Researcher: A histidine, flanked by an aspartate and a proline, sits in a loop of our target, a DUF6883 domain-containing protein from unclassified Synechococcales. The binder is an antibody Fv.

Target: MYLQNAIIEPRKLGGYLLDLDHPQGMGKCIYLMRAGFRPEEPEVLEQAILRLVASVEAVYDGEDSGRFFYSVTGPIYGPLNVVGAKTIWEMNNDEPRLYDFRFVTLKPRQRWK

Starting Fv: VH: QVQLQESGPGLVAPSQSLSITCTVSGFPLAYFPVNWVRQPPGKGLEWLGMIDYDDDTLYNSALKSRLSISKDNSKSQVFLKMNSLHTDDTARYYCARDYDDAFDYWGQGTTLTVSS VL: DIVLTQSPASLSASVGETVTITCRASGNVRDRLAWYQQKQGKSPQLLVYYATNLADGVPSRFSGSGSGTQYSLKINSLQPEDFGSYYCQHSQTLPYTFGGGTKLEIK

Predicted structure:
Amino acid sequence: MYLQNAIIEPRKLGGYLLDLDHPQGMGKCIYLMRAGFRPEEPEVLEQAILRLVASVEAVYDGEDSGRFFYSVTGPIYGPLNVVGAKTIWEMNNDEPRLYDFRFVTLKPRQRWK
Amino acid sequence: QVQLQESGPGLVAPSQSLSITCTVSGFPLAYFPVNWVRQPPGKGLEWLGMIDYDDDTLYNSALKSRLSISKDNSKSQVFLKMNSLHTDDTARYYCARDYDDAFDYWGQGTTLTVSS
Amino acid sequence: DIVLTQSPASLSASVGETVTITCRASGNVRDRLAWYQQKQGKSPQLLVYYATNLADGVPSRFSGSGSGTQYSLKINSLQPEDFGSYYCQHSQTLPYTFGGGTKLEIK
């Protein structure tokens, strides 16, 4: 299954994945900067993650209490380099439904398959 | 229904060790960090540490030499261990889920009393 | 360590009044600030995250504001269930710290 209508909240980009001062995100920021992503251009990272989601089928990755999680693993193409990542997505069951999936986190994967 | 539940020994002597287990349900532990917070009787909240989705741990530096946090994703459990207890460690101990850099679900807490 | 100073430490108010609680940080926390409500004998409950976002299920009479080192929680038209203790907390740098709390009592 390919994830449809997936969103990434802006704070996940500039305030987490591309934030060298975020305690949990700093290592991911360093990793993503190797591919050429920059905090000043969070939309570049957004589009690269959404391209992965459009190009690789999601794997159902768990359910609990009506919450459903999916992973999409593969290449993230940056301005300078390609890096591997596993991206985690939560299915939206809220009303009104403005999106179907929401970005949760990204795990670096130097070797993906 | 996201739930967290702490379980621990209740009463422990000074200089001994504490082990508390946080059992979670309603979310996959592999995708959400879990934090530990304590509250001494009648006092405020103190952050102890956390374990993230990559099993990396972060600790309050004031307690780091005595703390260890670990987890088992397959059992949906997070573990807090604290060595060399003193009476000042008497508190209610909470585990809490981290979502969007805030603690959106908390367990009910378990009380630890350190007394001879 | 970033110290969060809440004021007032306690306050009394009547149902229907509007109150504001402040949280001042000793360093810039870049909106990584949350507010919690704790009723006596209960666990804290998240009200506001990232300075201004209401958590799911929190009534719209609650609002968060501020930036940098100064943040506020406002409660419009107090209800009986709003009495209790309120804490701010930052997640900008380690260690994460909480404010000292504000006890809100019925007048």
């Amino acid at each position: 299954m390919y994830l449809q209508n997936a969103i990434i909240e802006p704070r996940k980009l500039g305030g987490y994945l591309l934030d060298l001062d975020h305690p949990q995100g700093m290592g991911k920021c360093i990793y993503l900067m190797r591919a050429g992503f920059r905090p000043e251009e969070p939309e570049v990272l957004e589009q690269a993650i959404l391209r992965l989601v459009a190009s690789v089928e999601a794997v159902y990755d768990g359910e609990d209490s009506g919450r459903f999680f999916y992973s999409v693993t593969g290449p993230i193409y940056g301005p300078l380099n390609v890096v591997g990542a596993k991206t985690i997505w939560e299915m939206n069951n809220d009303e009104p439904r403005l999106y179907d999936f929401r970005f949760v986190t990204l795990k670096p994967r130097q070797r993906w398959k | 229904q996201v739930q967290l539940q702490e379980s621990g020994p209740g009463l422990v002597a000074p200089s001994q060790s504490l082990s508390i287990t946080c059992t979670v349900s309603g979310f996959p532990l592999a995708y959400f960090p879990v934090n530990w917070v304590r509250q001494p009787p009648g006092k405020g909240l103190e952050w102890l540490g956390m374990i993230d989705y990559d099993d990396d741990t972060l600790y309050n530096s004031a307690l780091k030499s005595r703390l260890s946090i670990s987890k088992d994703n397959s059992k949906s459990q997070v573990f807090l261990k604290m060595n060399s207890l003193h009476t000042d460690d008497t508190a209610r101990y909470y585990c809490a889920r981290d979502y969007d850099d805030a603690f959106d679900y908390w367990g009910q807490g378990t009380t630890l009393t350190v007394s001879s | 360590d970033i110290v969060l100073t809440q004021s007032p430490a306690s306050l009394s108010a009547s149902v229907g009044e509007t109150v504001t609680i402040t949280c001042r940080a000793s360093g810039n926390v870049r909106d990584r600030l949350a507010w919690y409500q704790q009723k006596q004998g209960k666990s804290p409950q998240l009200l506001v995250y990232y300075a201004t976002n209401l958590a799911d299920g929190v009534p719209s009479r609650f609002s968060g504001s501020g930036s940098g080192t100064q943040y506020s929680l406002k409660i419009n038209s107090l209800q009986p269930e709003d009495f209790g203790s309120y804490y701010c907390q930052h997640s900008q740098t380690l260690p994460y710290t909480f404010g000292g709390g504000t006890k809100l009592e019925i007048k």

Modeller: Every structure and outcome here is predicted, not measured. Numbering runs sequentially along each chain. HC and LC mark the antibody's heavy and light chain residues; unprefixed residues are the target's. Each variant is compared with the reference, the best design so far.

Researcher: What does HC D98M/Y99K do in CDR-H3?

Modeller: Predicted affinity rises, and this becomes the reference. HC Y99 lay against R102 and hydrogen-bonded to it; the lysine instead forms a salt bridge with E90, despite nearby R67. HC M98 gives up the aspartate's hydrogen bond to Q24. The new charge pair may outweigh the losses, but neither change is isolated.

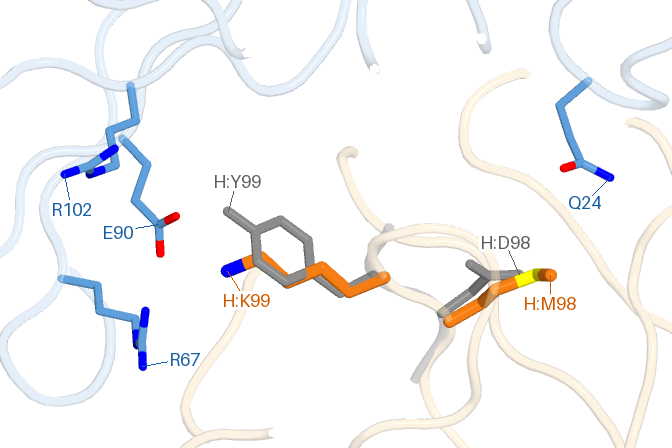
HC D98M/Y99K near target Q24, R67, E90 and R102, with old side chains gray, new ones orange and target residues blue. Throughout, dashed lines are the polar contacts of just the one model drawn; a bond that most other predictions lack is treated as absent in the text.

Researcher: And HC Y53L with LC R30Q?

Modeller: The modelled interaction gets weaker. In CDR-H2, leucine still touches T105 and K107 but cannot make the tyrosine's hydrogen bonds to Y16, K28 and T105. In CDR-L1, glutamine loses the arginine's salt bridge to D19. Either polar loss could be responsible.

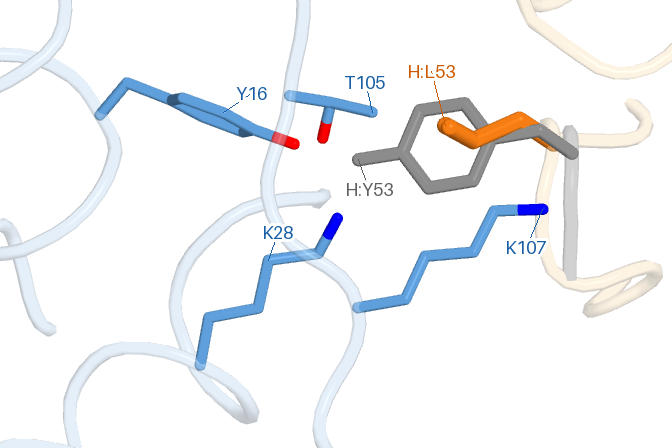
HC Y53L beside target Y16, K28, T105 and K107.

Researcher: What about HC D101H?

Modeller: It ranks far worse. The CDR-H3 aspartate rests against H22, that loop histidine, and hydrogen-bonds to it. With the change, no reliable binding arrangement emerges, suggesting that a small acidic partner suits H22 better than another histidine.

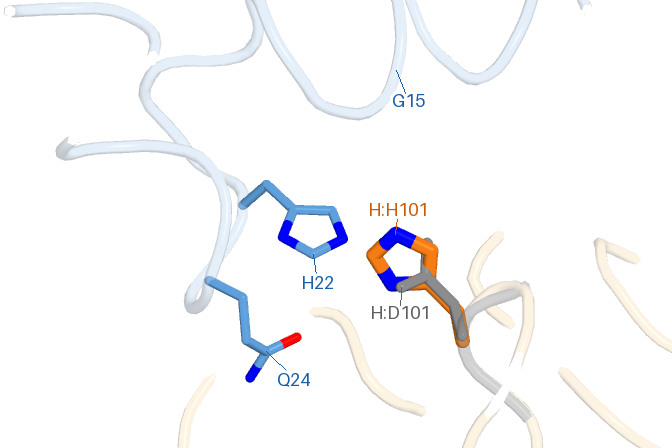
HC D101H overlaid on the reference pose, with target G15, H22 and Q24.

Researcher: How does LC R32N/T93K fare?

Modeller: Predicted affinity falls. LC R32, in CDR-L1, pairs with D19 and hydrogen-bonds to the G15 backbone; the shorter asparagine keeps neither contact. LC position 93, in CDR-L3, only grazes P23 with either side chain. The lost contacts are visible, but the added lysine could also be the cost.

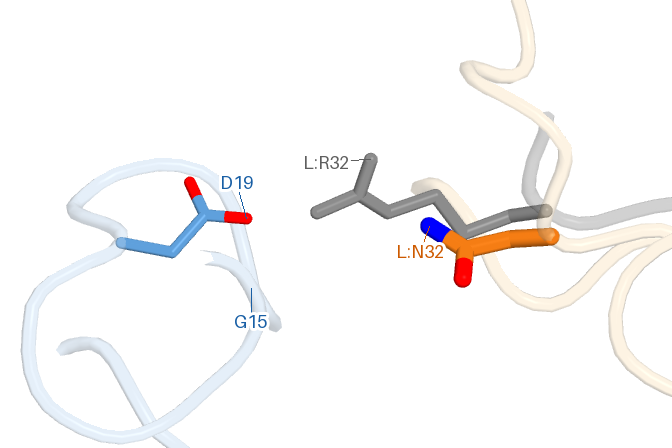
LC R32N near target G15 and D19.

Researcher: Suppose we take HC Y53P with LC S91R.

Modeller: The modelled interface deteriorates sharply, leaving no dependable pose. Proline removes the tyrosine's hydrogen bonding and constrains the CDR-H2 backbone, while arginine puts bulk and charge where a CDR-L3 serine just brushed P23. Either might disrupt the fit.

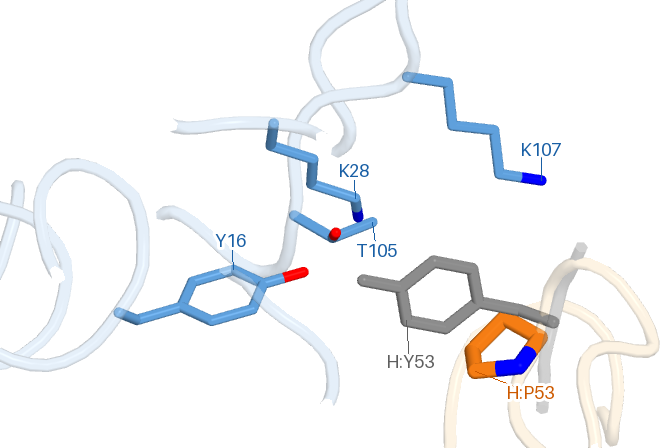
HC Y53P with target Y16, K28, T105 and K107.

Researcher: What happens with HC Y31L/D54Y?

Modeller: It ranks much worse. HC Y31, in CDR-H1, hydrogen-bonds to D61 and lies across F69, I88 and K107; leucine has neither its ring nor its hydroxyl. The other change removes a CDR-H2 acid near K28 and K107. The complex is too uncertain to show which matters.

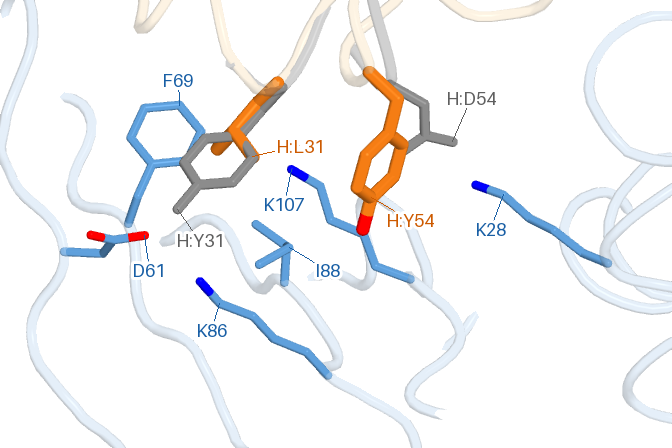
HC Y31L/D54Y overlaid on the reference pose, near target K28, D61, F69, I88 and K107.

Researcher: And HC M50N/D54W?

Modeller: Predicted affinity drops steeply, again without a trustworthy pose. Both positions are in CDR-H2, where the methionine had nestled against Q24. This variant and the previous one both replace HC D54 with an aromatic, hinting that bulk or lost charge is unwelcome beside the target's lysines, though each carries another change.

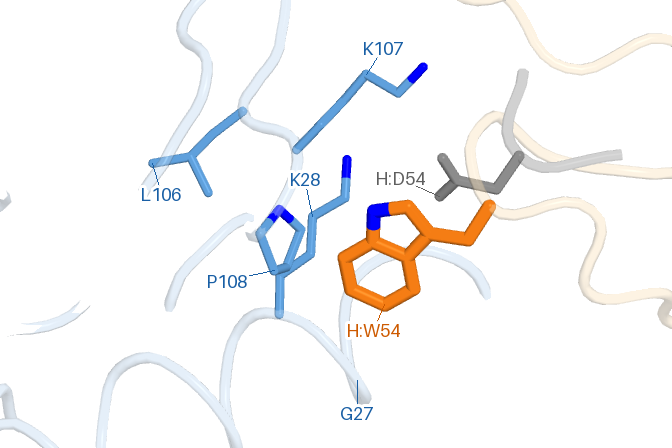
HC D54W near target K28, K107 and P108.

Researcher: What comes of HC P28R with LC S91D?

Modeller: The pair is computed to be unfavorable. The CDR-H1 proline sits against the F69 ring, whereas arginine only skims D61, G62 and D64, forming no salt bridge. LC D91 remains marginal to P23. Losing the nonpolar contact is a plausible cause, though not a separable one.

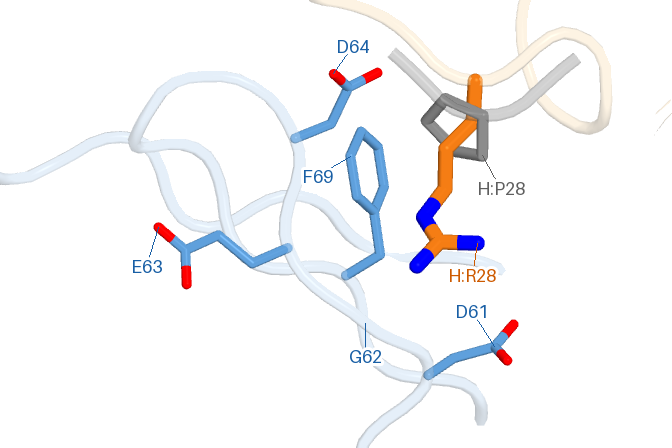
HC P28R beside target D61, G62, D64 and F69.

Researcher: How about LC Y96N?

Modeller: The modelled interaction weakens. This CDR-L3 tyrosine hydrogen-bonds to Q24. Asparagine is also polar but holds no lasting contact, probably because it is too short. Added contacts from HC Y53 to Y16 and LC R32 to H22 do not compensate.

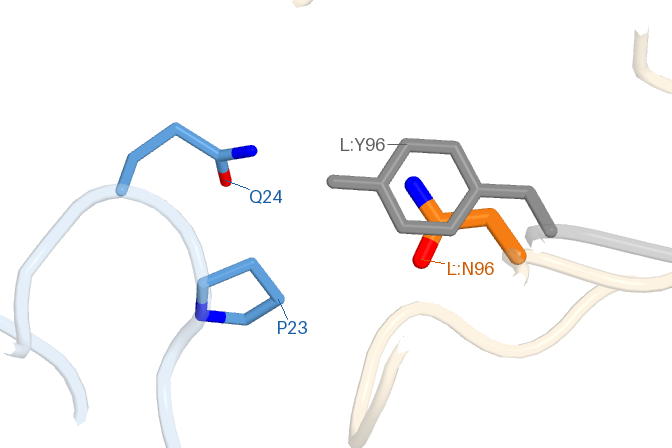
LC Y96N near target P23 and Q24.

Researcher: What does HC Y53E do?

Modeller: Predicted affinity rises greatly, making this the new reference. Glutamate keeps the hydrogen bonds to Y16 and T105, forms a salt bridge with K28 and adds a backbone hydrogen bond with K107. HC D54 now pairs with K28 too, and HC F32 meets V104. This lysine-rich patch apparently prefers negative charge to a ring, which also fits the results with leucine and proline.

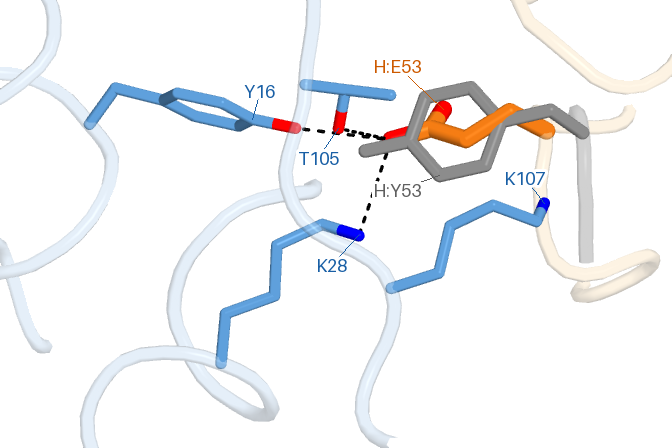
HC Y53E among target Y16, K28, T105 and K107.

Researcher: And HC F32Q?

Modeller: The modelled interface deteriorates. The CDR-H1 phenylalanine covers F69 and V104; glutamine leaves F69 and scarcely reaches V104. A salt bridge from HC D54 to K107 also disappears. A polar amide seems a poor match for these hydrophobic strand residues.

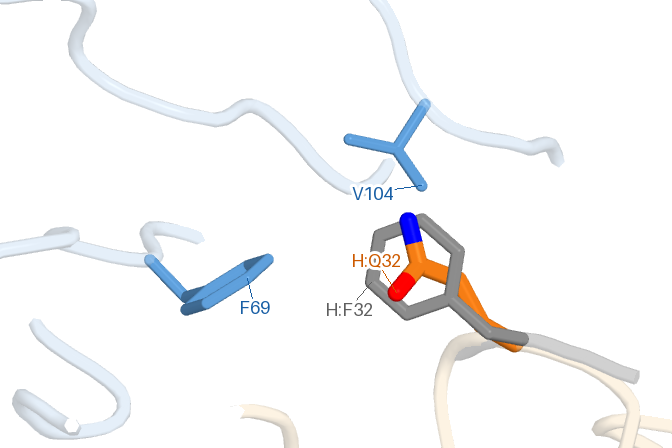
HC F32Q next to target F69 and V104.

Researcher: Where does HC D100Q with LC L94V land?

Modeller: It ranks about level, so the reference stays. The CDR-H3 aspartate pairs with K12 but sits near the like-charged E9. Glutamine trades both for a hydrogen bond to E9, perhaps an even exchange. In CDR-L3, valine touches P23 as leucine did.

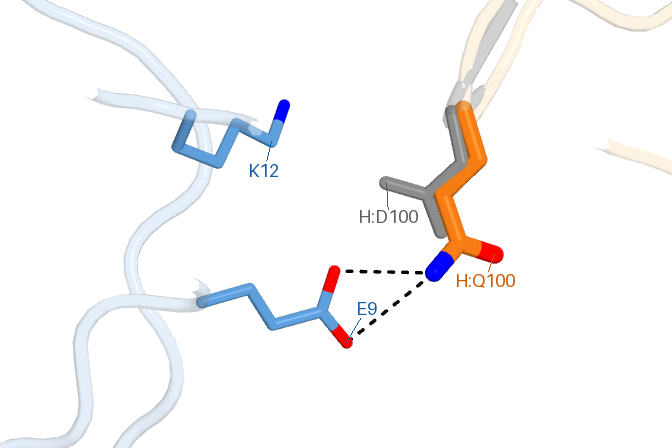
HC D100Q with target E9 and K12.

Researcher: What about LC R32L?

Modeller: Predicted affinity is essentially unchanged, and the change is not kept. Leucine loses the links to D19 and G15 and makes no stable replacement. Those contacts therefore look dispensable in this reference, so their loss may not explain the earlier LC R32N/T93K result.

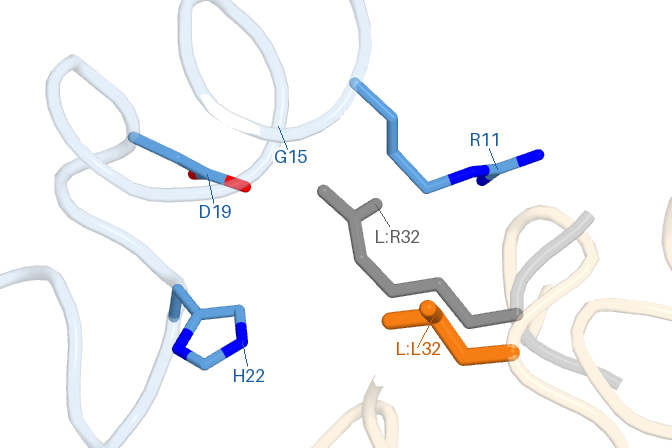
LC R32L near target R11, G15, D19 and H22.

Researcher: How does HC A30D/T57E do?

Modeller: The modelled interaction gets stronger, and this becomes the reference. HC D30, in CDR-H1, keeps alanine's backbone hydrogen bond with K107, while CDR-H2 position 57 has no consistent target contact before or after. HC D52 and HC E53 settle against Q24, and the latter loses its bond to T105. Extra negative charge near the lysines may help, but the contacts do not clearly explain the gain.

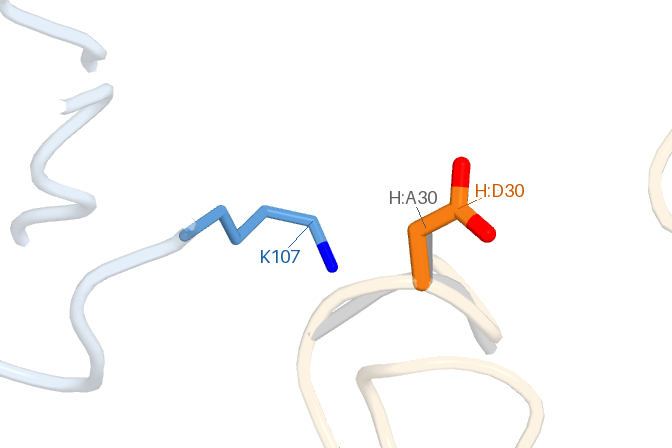
HC A30D beside target K107.

Researcher: And HC Y31P/D101Y?

Modeller: It ranks worse and is set aside. Proline retains I88 but loses D61 and F69. HC Y101 lies against R11 and H22 and hydrogen-bonds to the G15 backbone instead of H22, so a ring can fit here. HC D30 gains a salt bridge to K107, but HC D54 loses its own, and HC D100 parts from K12. Either change could account for the decline.

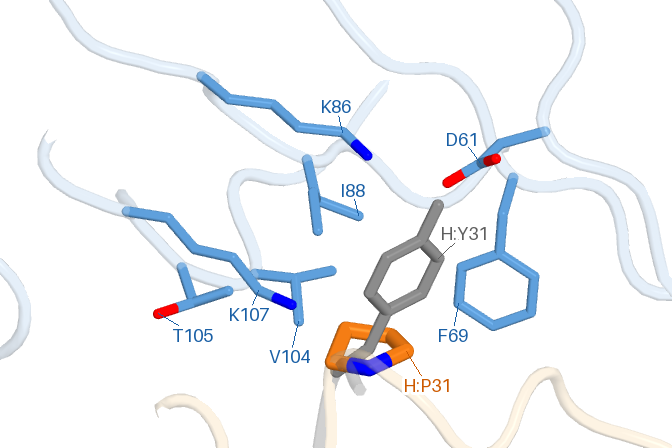
HC Y31P near target D61, F69, I88 and K107.

Researcher: Which design is best overall?

Modeller: The one carrying HC A30D/Y53E/T57E/D98M/Y99K, with the light chain unchanged. It ranks far better than the start, and its interface is confidently predicted.

Final Fv: VH: QVQLQESGPGLVAPSQSLSITCTVSGFPLDYFPVNWVRQPPGKGLEWLGMIDEDDDELYNSALKSRLSISKDNSKSQVFLKMNSLHTDDTARYYCARMKDDAFDYWGQGTTLTVSS VL: DIVLTQSPASLSASVGETVTITCRASGNVRDRLAWYQQKQGKSPQLLVYYATNLADGVPSRFSGSGSGTQYSLKINSLQPEDFGSYYCQHSQTLPYTFGGGTKLEIK

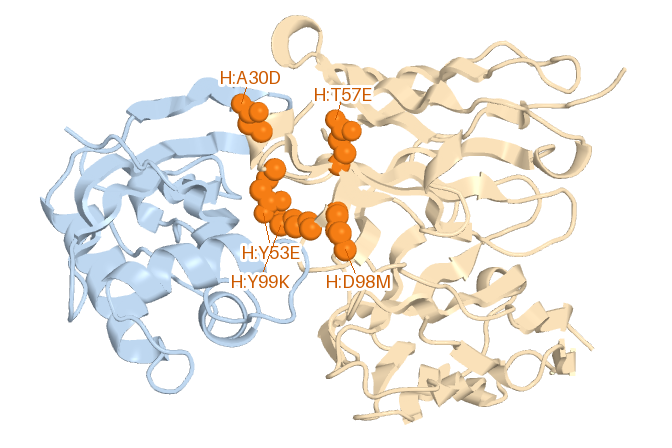
The final complex, with the target pale blue, the binder pale orange and side chains differing from the start as orange spheres.

Researcher: So what does this target want from a binder?

Modeller: The predictions favor acids facing K28 and K107, most clearly glutamate at HC 53, with HC D54 alongside. They favor an aromatic at HC 32 over F69 and V104, aspartate at HC 101 against H22, and tyrosine at LC 96 reaching Q24. Evidence from paired changes also supports keeping HC P28 and HC Y31 on the F69 patch, and placing lysine at HC 99 opposite E90. LC 32, LC 94 and HC 100 appear more tolerant.

The predictions argue against histidine at HC 101, a polar amide at HC 32, a short side chain at LC 96 and, less certainly, aromatics at HC 54 or leucine or proline at HC 31 and HC 53.